How does a small helical protein grip a surface that mixes acidic side chains, exposed loop backbone and patches of hydrocarbon? The charges need counter-charges, the backbone needs hydrogen-bond partners, and the nonpolar patches need cover. That is the problem this site on Halobacterial output domain-containing protein poses for a 65-residue minibinder.

Target sequence: MDQFCSIPANPEITESLSPIEFDGETDSFQATYDNTRDSTSLAIVSVVATALDRAPRSLTPLQSVIETDALDKLATESATGFGTCDNISFEYEGFTITVTSEDVIEANPIEGA

Starting binder: SSYEEEMKAFIRRRAKAAAKRRGIPEKDYEEVIEELEEIALEEDGDFNDVLIESEIVAKEFAKRR

This is the structural model for those sequences.
Amino acid sequence: MDQFCSIPANPEITESLSPIEFDGETDSFQATYDNTRDSTSLAIVSVVATALDRAPRSLTPLQSVIETDALDKLATESATGFGTCDNISFEYEGFTITVTSEDVIEANPIEGA
Amino acid sequence: SSYEEEMKAFIRRRAKAAAKRRGIPEKDYEEVIEELEEIALEEDGDFNDVLIESEIVAKEFAKRR
Repeated sequence: MDQFCSIPANPEITESLSPIEFDGETDSFQATYDNTRDSTSLAIVSVVATALDRAPRSLTPLQSVIETDALDKLATESATGFGTCDNISFEYEGFTITVTSEDVIEANPIEGA
Repeated sequence: SSYEEEMKAFIRRRAKAAAKRRGIPEKDYEEVIEELEEIALEEDGDFNDVLIESEIVAKEFAKRR
């Protein structure tokens, strides 16, 4: 999938998000970003919008499932290399979203049907 | 506690965060907030609209400097 060519209006809203890779074996969408240049919350919305082939503005508000200010802050603190090795994980738009301390966003479909 | 109060507070926080990320001086935060409020409230925007617009507004504001 061509990640920067697959972004009509939506990937314009992020500056650092990598091409979104789809791994057919794990059914996961993955991308990297720079949490000092892009908000983690907006990067997540961008990944999920791309995975669903939907406009970001048409998705369920991310704020309705998680406190986005807290999410952004926690992601930044995790990336500084202190403390926990724990990923941040939650459900959004039918995916399990994982944000790693290495600024990786993964979106795994919750149901494998 | 009301949706409108929650949205206004969210707009303010996101505008400040986006401005700070772009190195906009604190003395200019209120102008960024006002610009975001104008766009978001006029469009009947939801929280995702605010997430998106806050970064666009702050980016455009920084370019004018």

Every structure and outcome here is a computed prediction, and none comes from an experiment. Each step alters the template, meaning the best design so far. Changes are always in the binder, and the partners they touch are always in the target.

Step 1. In helix 3, binder Ile56 grazes target Arg57, and Lys59 forms a salt bridge with target Glu15. What does I56R/K59R do?

Result: The variant is more likely to bind, by the model, and becomes the template. Arg56 hydrogen-bonds to the backbone of target Glu12, while Arg59 only brushes Glu15. Arginine's reach at position 56 may help, though contacts also shift elsewhere.

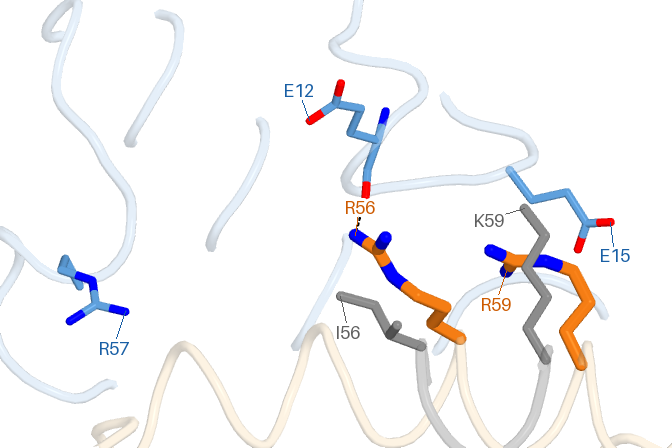
I56R/K59R with target Glu12, Glu15 and Arg57, showing old side chains in gray, new ones in orange and target residues in blue. In every panel, a dashed line is a polar contact in that particular model; the text goes by what most predictions agree on, which may be fewer bonds.

Step 2. Binder Phe10 rests on target Gln63, Arg21 on Thr36 and Ser39, and Phe47 on Pro61 and Gln63. Binder Asn48 hydrogen-bonds to the backbone of target Pro56, Thr60 and Leu62. How does F10S/R21Q/F47S/N48Y fare?

Result: The model finds binding far less likely and cannot place the binder reliably. Lost aromatic packing and a bulky ring at position 48 are both plausible causes. The template stays.

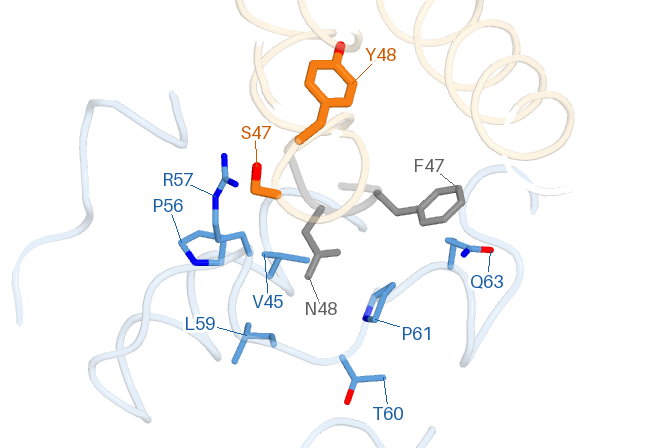
F47S/N48Y laid onto the template's pose, near target Pro56, Thr60, Pro61 and Gln63.

Step 3. In the binder's loop, Asp44 skims target Arg57 and Asp46 lies against it. Binder Glu42 and Arg65 have no lasting partner. What follows from E42K/D44N/D46N/R65Q?

Result: Binding is predicted to be more likely, and all four changes carry forward. Asn46 adds a hydrogen bond to the backbone of target Arg57, plausibly because an amide can donate where a carboxylate cannot. A less negative binder may also suit this acidic target.

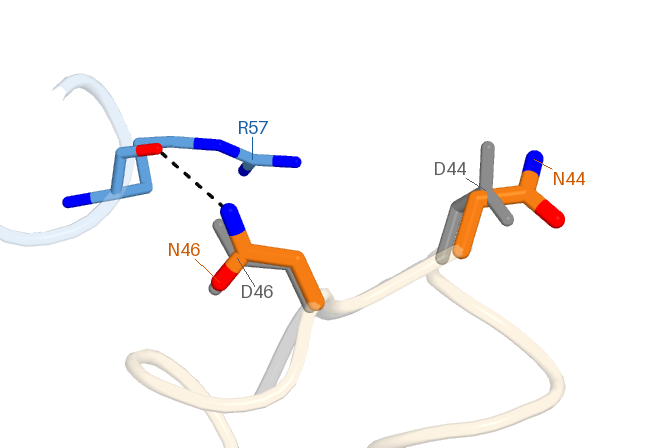
D44N/D46N beside target Arg57.

Step 4. Binder Phe10 leans on target Gln63, and binder Asp49 pairs with the charge of Arg57. What is the effect of F10M/D49Q?

Result: This design is less likely to bind, by the model, and is set aside. Met10 only grazes target Gln63 and Thr68, while Gln49 touches Arg57 without a salt bridge. Binder Arg13 and Arg14 lose contacts too. Either change could be responsible.

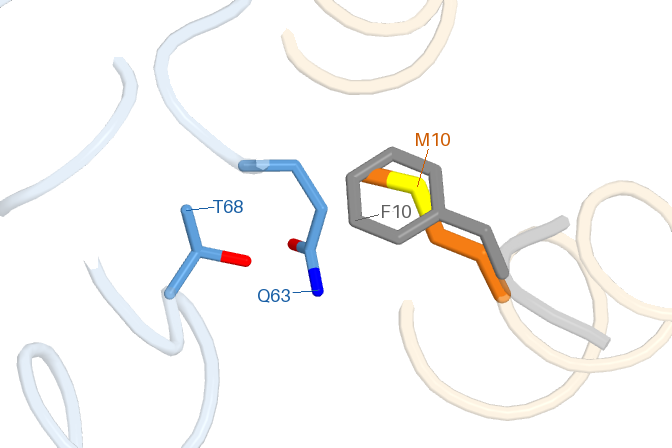
F10M with target Gln63 and Thr68.

Step 5. Binder Arg22 bonds to target Glu15 and the Arg37 backbone, while Asn48 holds the backbone of target Pro56, Thr60 and Leu62. What happens with R22A/N48H?

Result: The computed likelihood of binding falls sharply, so the template stands. Ala22 has no steady partner, and His48 keeps only the Pro56 hydrogen bond. A rigid ring probably cannot match the amide's geometry, and new salt bridges elsewhere do not compensate.

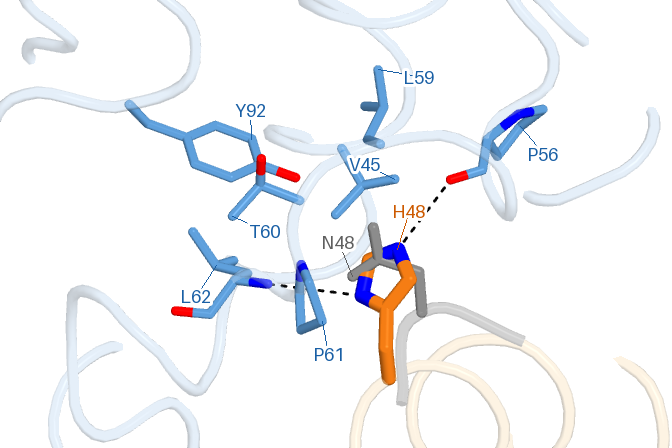
N48H among target Pro56, Thr60, Pro61 and Leu62.

Step 6. Binder Phe10 touches target Gln63, Asn48 the backbone around Thr60, Asp49 the charge of Arg57, and Glu55 the side of Leu42. Where does F10L/N48L/D49N/E55Y lead?

Result: It is much less likely to bind, by the model, and is dropped. No dependable arrangement emerges. Leucine is close to asparagine in size, but its side chain makes no hydrogen bonds, which may account for part of the loss.

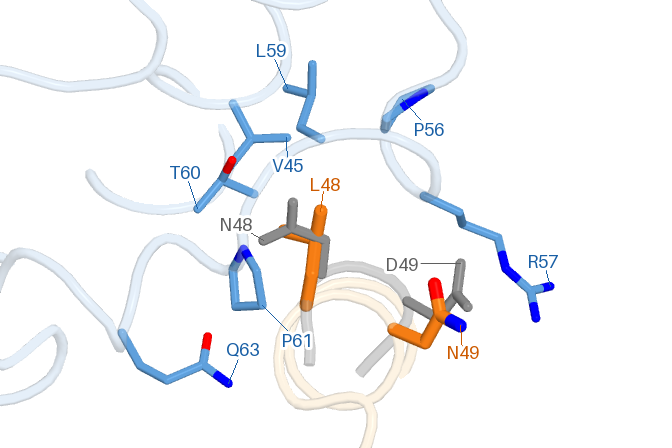
N48L/D49N near target Pro56, Arg57, Thr60 and Pro61.

Step 7. Binder Arg22 still engages target Glu15 and Arg37, and Asn48 sits against Val45 and Pro61 while bonding to nearby backbone. What about R22N/N48W?

Result: By the model, binding becomes far less likely, and neither change is kept. Asn22 loses its partners. Trp48 packs broadly and bonds to the Arg57 backbone, but the original hydrogen bonds vanish. Extra packing apparently cannot replace the polar contacts lost at these positions.

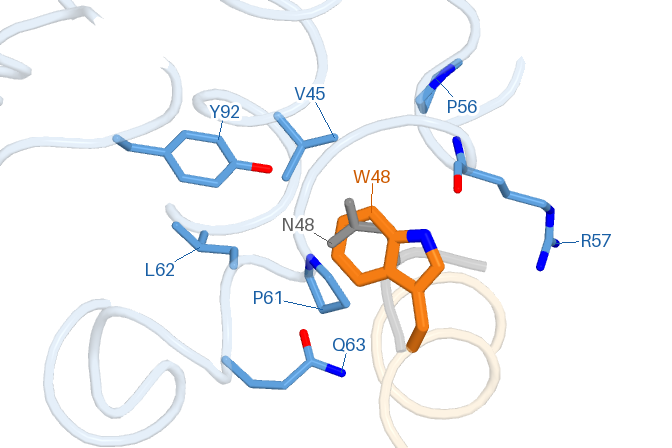
N48W with target Val45, Pro56, Arg57, Pro61 and Leu62.

Step 8. Binder Glu6 brushes target Gln63, Arg14 pairs with Asp69 and Asp72, Arg21 lies along Thr36, Arg37 and Ser39, and Arg59 pairs with Glu15. How does E6V/R14K/R21F/R59N compare?

Result: The model makes it far less likely to bind than the template, which stays. Its placement is too uncertain to read contacts from, but removing three arginines that face an acidic surface is a reasonable suspect.

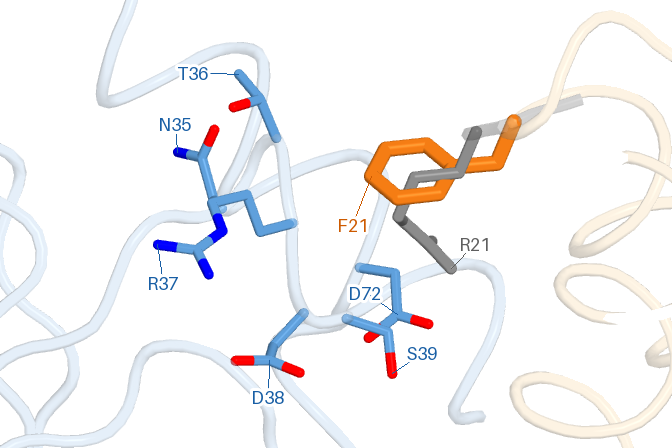
R21F beside target Thr36, Arg37, Asp38 and Ser39.

Step 9. Binder Arg21 covers the target's Thr36 loop, and Phe47 covers target Pro61 and Gln63. What comes of R21H/F47L?

Result: A large drop in the predicted chance of binding rules the pair out. Yet His21 bonds to the backbone of target Asn35 and Thr36, and Leu47 keeps the same partners as phenylalanine. The contacts do not explain this outcome.

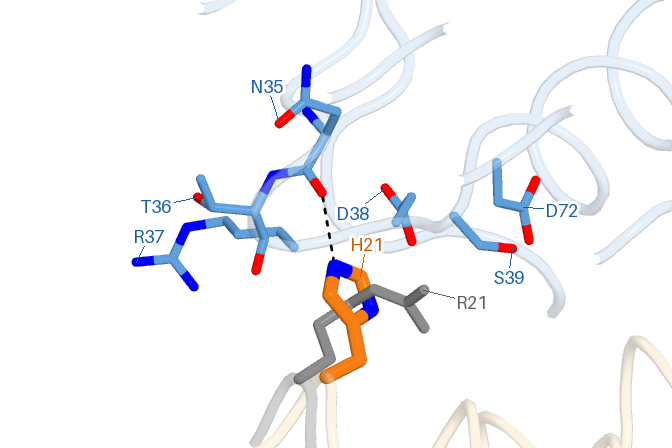
R21H with target Asn35, Thr36, Arg37 and Asp38.

Step 10. Binder Met7 has no steady partner, whereas Arg14 bonds to target Ser39, Thr68, Asp69 and Asp72. Binder Arg21 and Arg22 meet the Thr36 loop, and Arg22 also reaches Glu15. What does M7L/R14Q/R21K/R22Y do?

Result: The variant is far less likely to bind, by the model, and is discarded. Lys21 bonds to the backbone of target Arg37, but Gln14 merely skims Asp69, as Tyr22 does Glu15. Lost salt bridges probably contribute.

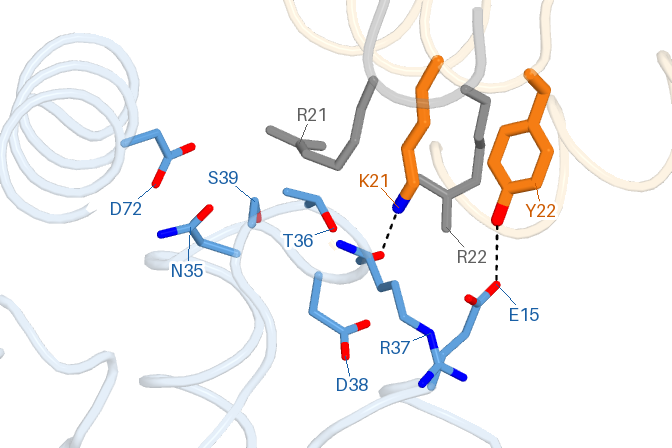
R21K/R22Y near target Glu15, Thr36, Arg37 and Ser39.

Step 11. Binder Arg21 lies on the target's Thr36 loop, and Ile52 nestles against target Leu42 and Pro56. How does R21W/I52T turn out?

Result: Modelled binding is much less likely, leaving the template unchanged. Trp21 spreads along the loop and Thr52 keeps isoleucine's partners, so contacts offer little explanation. Losing a positive charge or placing a hydroxyl against hydrocarbon might be costly.

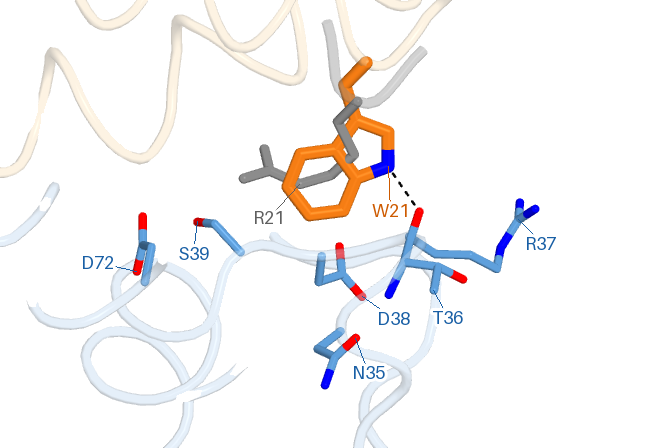
R21W along target Asn35 to Ser39.

Step 12. Binder Ile52 and Glu55 both press on target Leu42, and Ile52 also meets Pro56. What is expected of I52A/E55D?

Result: It is less likely to bind, by the model, and is not kept. Ala52 scarcely reaches Leu42. Asp55 hydrogen-bonds to target Ser39 but sits near the negative Asp38. Thinner packing and repulsion may outweigh the new bonding.

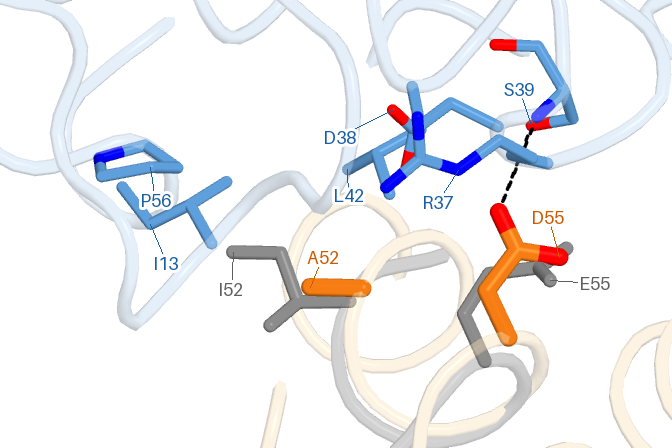
I52A/E55D with target Asp38, Ser39, Leu42 and Pro56.

Step 13. Binder Glu43, in helix 2, has no lasting contact, while Ile52 touches target Leu42 and Pro56. What happens with E43M/I52V?

Result: The model rates this design more likely to bind, and it becomes the template. Val52 preserves the packing, Met43 grazes target Arg57, and binder Asn48 gains a bond to the Leu59 backbone while leaving Val45. Valine seems to supply enough nonpolar bulk, and shedding a negative charge may help, but the effects cannot be separated.

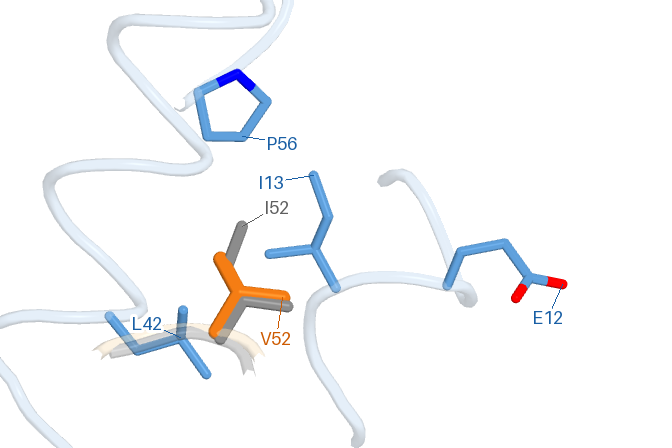
I52V near target Ile13, Leu42 and Pro56.

Step 14. Binder Arg22 pairs with target Glu15, and Asn48 now bonds to the backbone of target Pro56, Leu59, Thr60 and Leu62. How does R22D/N48F fare?

Result: Binding is far less likely, by the model, with no trustworthy placement, and the template holds. Asp22 could repel Glu15, and a phenyl ring cannot supply the amide's hydrogen bonds.

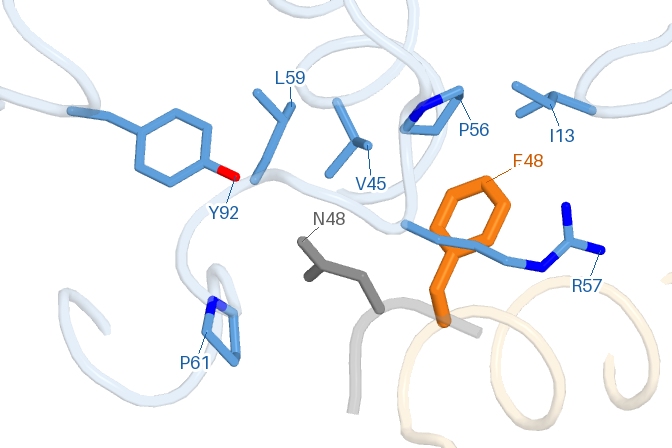
N48F among target Val45, Pro56, Leu59 and Pro61.

Step 15. Binder Phe10 contacts target Gln63, and Asp49 forms a salt bridge with target Arg57. What follows from F10D/D49M?

Result: The pair is predicted to be far less likely to bind and is left behind. Asp10 lies near target Asp69, and Met49 touches Arg57 without balancing its charge. The likely cost is a repulsion added and an attraction removed.

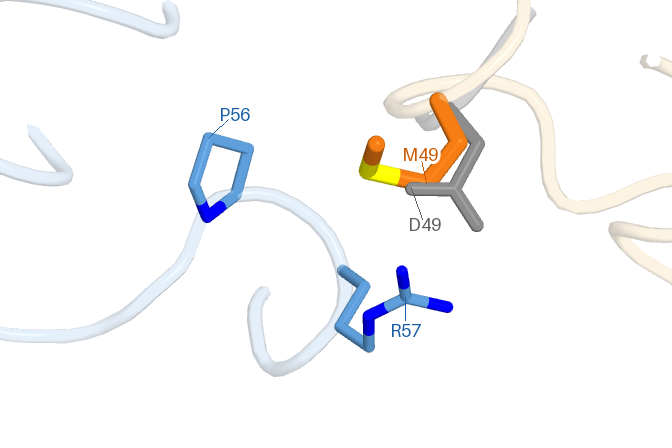
D49M beside target Pro56 and Arg57.

Step 16. Binder Arg14 pairs with target Asp69 and Asp72, Arg21 meets the Thr36 loop, Asn48 holds the backbone around Thr60, and Leu51 touches Ser41 and Leu62. What about R14D/R21G/N48A/L51I?

Result: The modelled chance of binding drops steeply, no clear docking emerges, and the template remains. Asp14 would face other acids, while glycine and alanine remove contacting groups. Any effect of Ile51 is hidden among these.

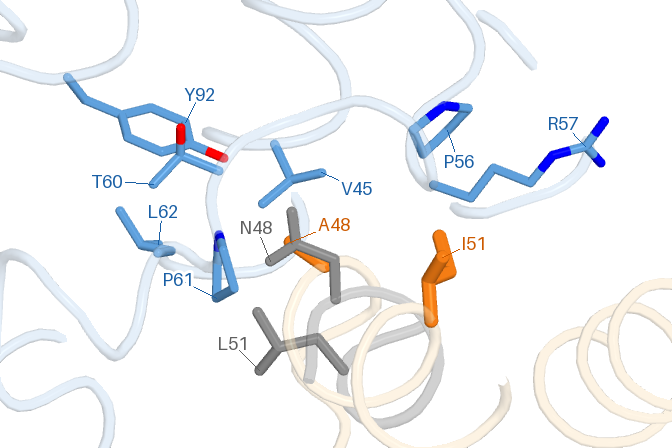
N48A/L51I near target Val45, Thr60, Pro61 and Leu62.

Step 17. Binder Phe47 sits on target Pro61 and Gln63, and Arg59 now forms a salt bridge with target Glu15. Where does F47V/R59V lead?

Result: To a design much less likely to bind, by the model, which is not adopted. Val47 retains its neighbours, but Val59 loses Glu15. The missing salt bridge, the smaller surface at position 47, or both may matter.

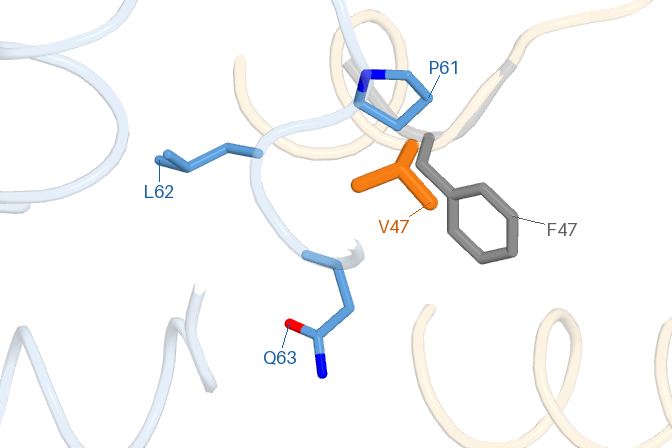
F47V with target Pro61, Leu62 and Gln63.

Step 18. Binder Phe10 meets target Gln63, Arg21 the Thr36 loop, Asn48 the backbone around Thr60, and Arg56 both the backbone and charge of Glu12. What does F10L/R21D/N48E/R56K do?

Result: It makes predicted binding far less likely and leaves the binder's position unresolved, so nothing carries forward. Charged Glu48 cannot donate hydrogen bonds to backbone carbonyls, and Asp21 may be repelled by target Asp38.

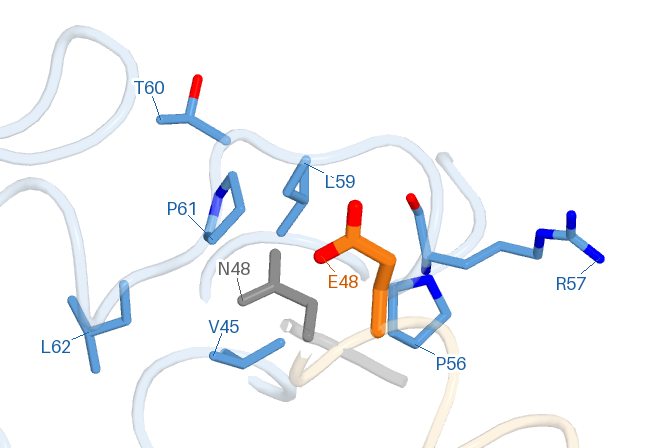
N48E among target Pro56, Leu59, Thr60 and Leu62.

Step 19. Binder Phe10 touches target Gln63, Arg14 pairs with Asp69 and Asp72, Arg21 lines the Thr36 loop, and Arg59 pairs with Glu15. How does F10Y/R14Y/R21W/R59K compare?

Result: By the model it is far less likely to bind, and the template is retained. Tyr10 and Lys59 keep their partners. Tyr14 hydrogen-bonds to target Asp72 but forfeits the salt bridges, and Trp21 only brushes Ser39, suggesting that these two positions bear much of the cost.

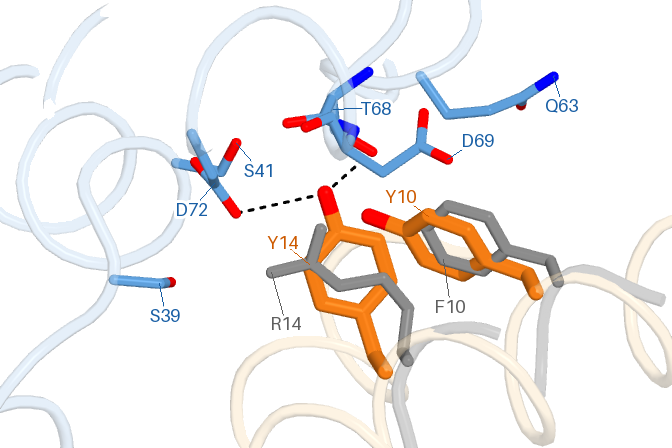
F10Y/R14Y with target Gln63, Thr68, Asp69 and Asp72.

The best design overall comes from step 13 and carries E42K/E43M/D44N/D46N/I52V/I56R/K59R/R65Q. It is far more likely to bind than the starting binder, by the model, and its interface is predicted with confidence.

Final binder: SSYEEEMKAFIRRRAKAAAKRRGIPEKDYEEVIEELEEIALKMNGNFNDVLVESERVAREFAKRQ

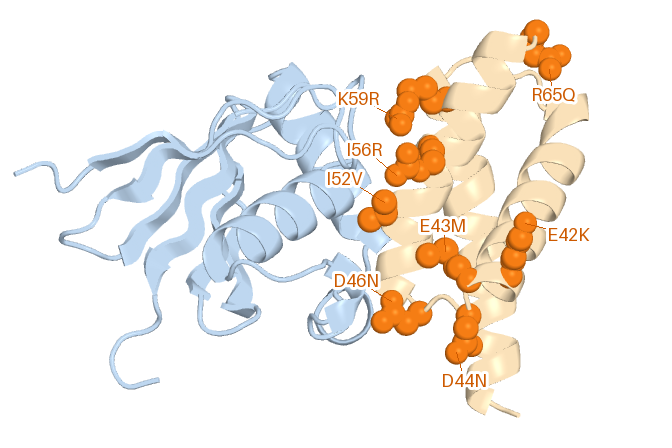
The whole final complex, with the target pale blue, the binder pale orange and side chains that differ from the start as orange spheres.

The predictions favor a small amide at binder position 48, where asparagine bonds to the backbone of target Pro56, Leu59, Thr60 and Leu62. Every variant replacing it fares far worse, although changes always come in groups, so each position's role is an inference. They also favor arginines facing the target's acids: binder Arg13 for Glu67 and Asp69, Arg14 for Asp69 and Asp72, Arg22 and Arg59 for Glu15, and Arg56 for Glu12. Binder Arg21 lines the Thr36 loop, and no variant lacking it improves on the template. Target Arg57 takes different partners, with binder Asp49 meeting its charge and Asn44 and Asn46 adding hydrogen bonds.

For packing, the predictions favor binder Phe10 and Phe47 around target Gln63, Leu51 against Ser41 and Leu62, and a branched nonpolar residue such as valine at position 52 against Leu42 and Pro56. They argue against rings, nonpolar groups or an acid at binder position 48, acids at 10, 14, 21 or 22, smaller side chains at 47, and alanine or threonine at 52. A larger side chain that touches more of the target is no assurance of better predicted binding when specific hydrogen bonds or charges are given up for it.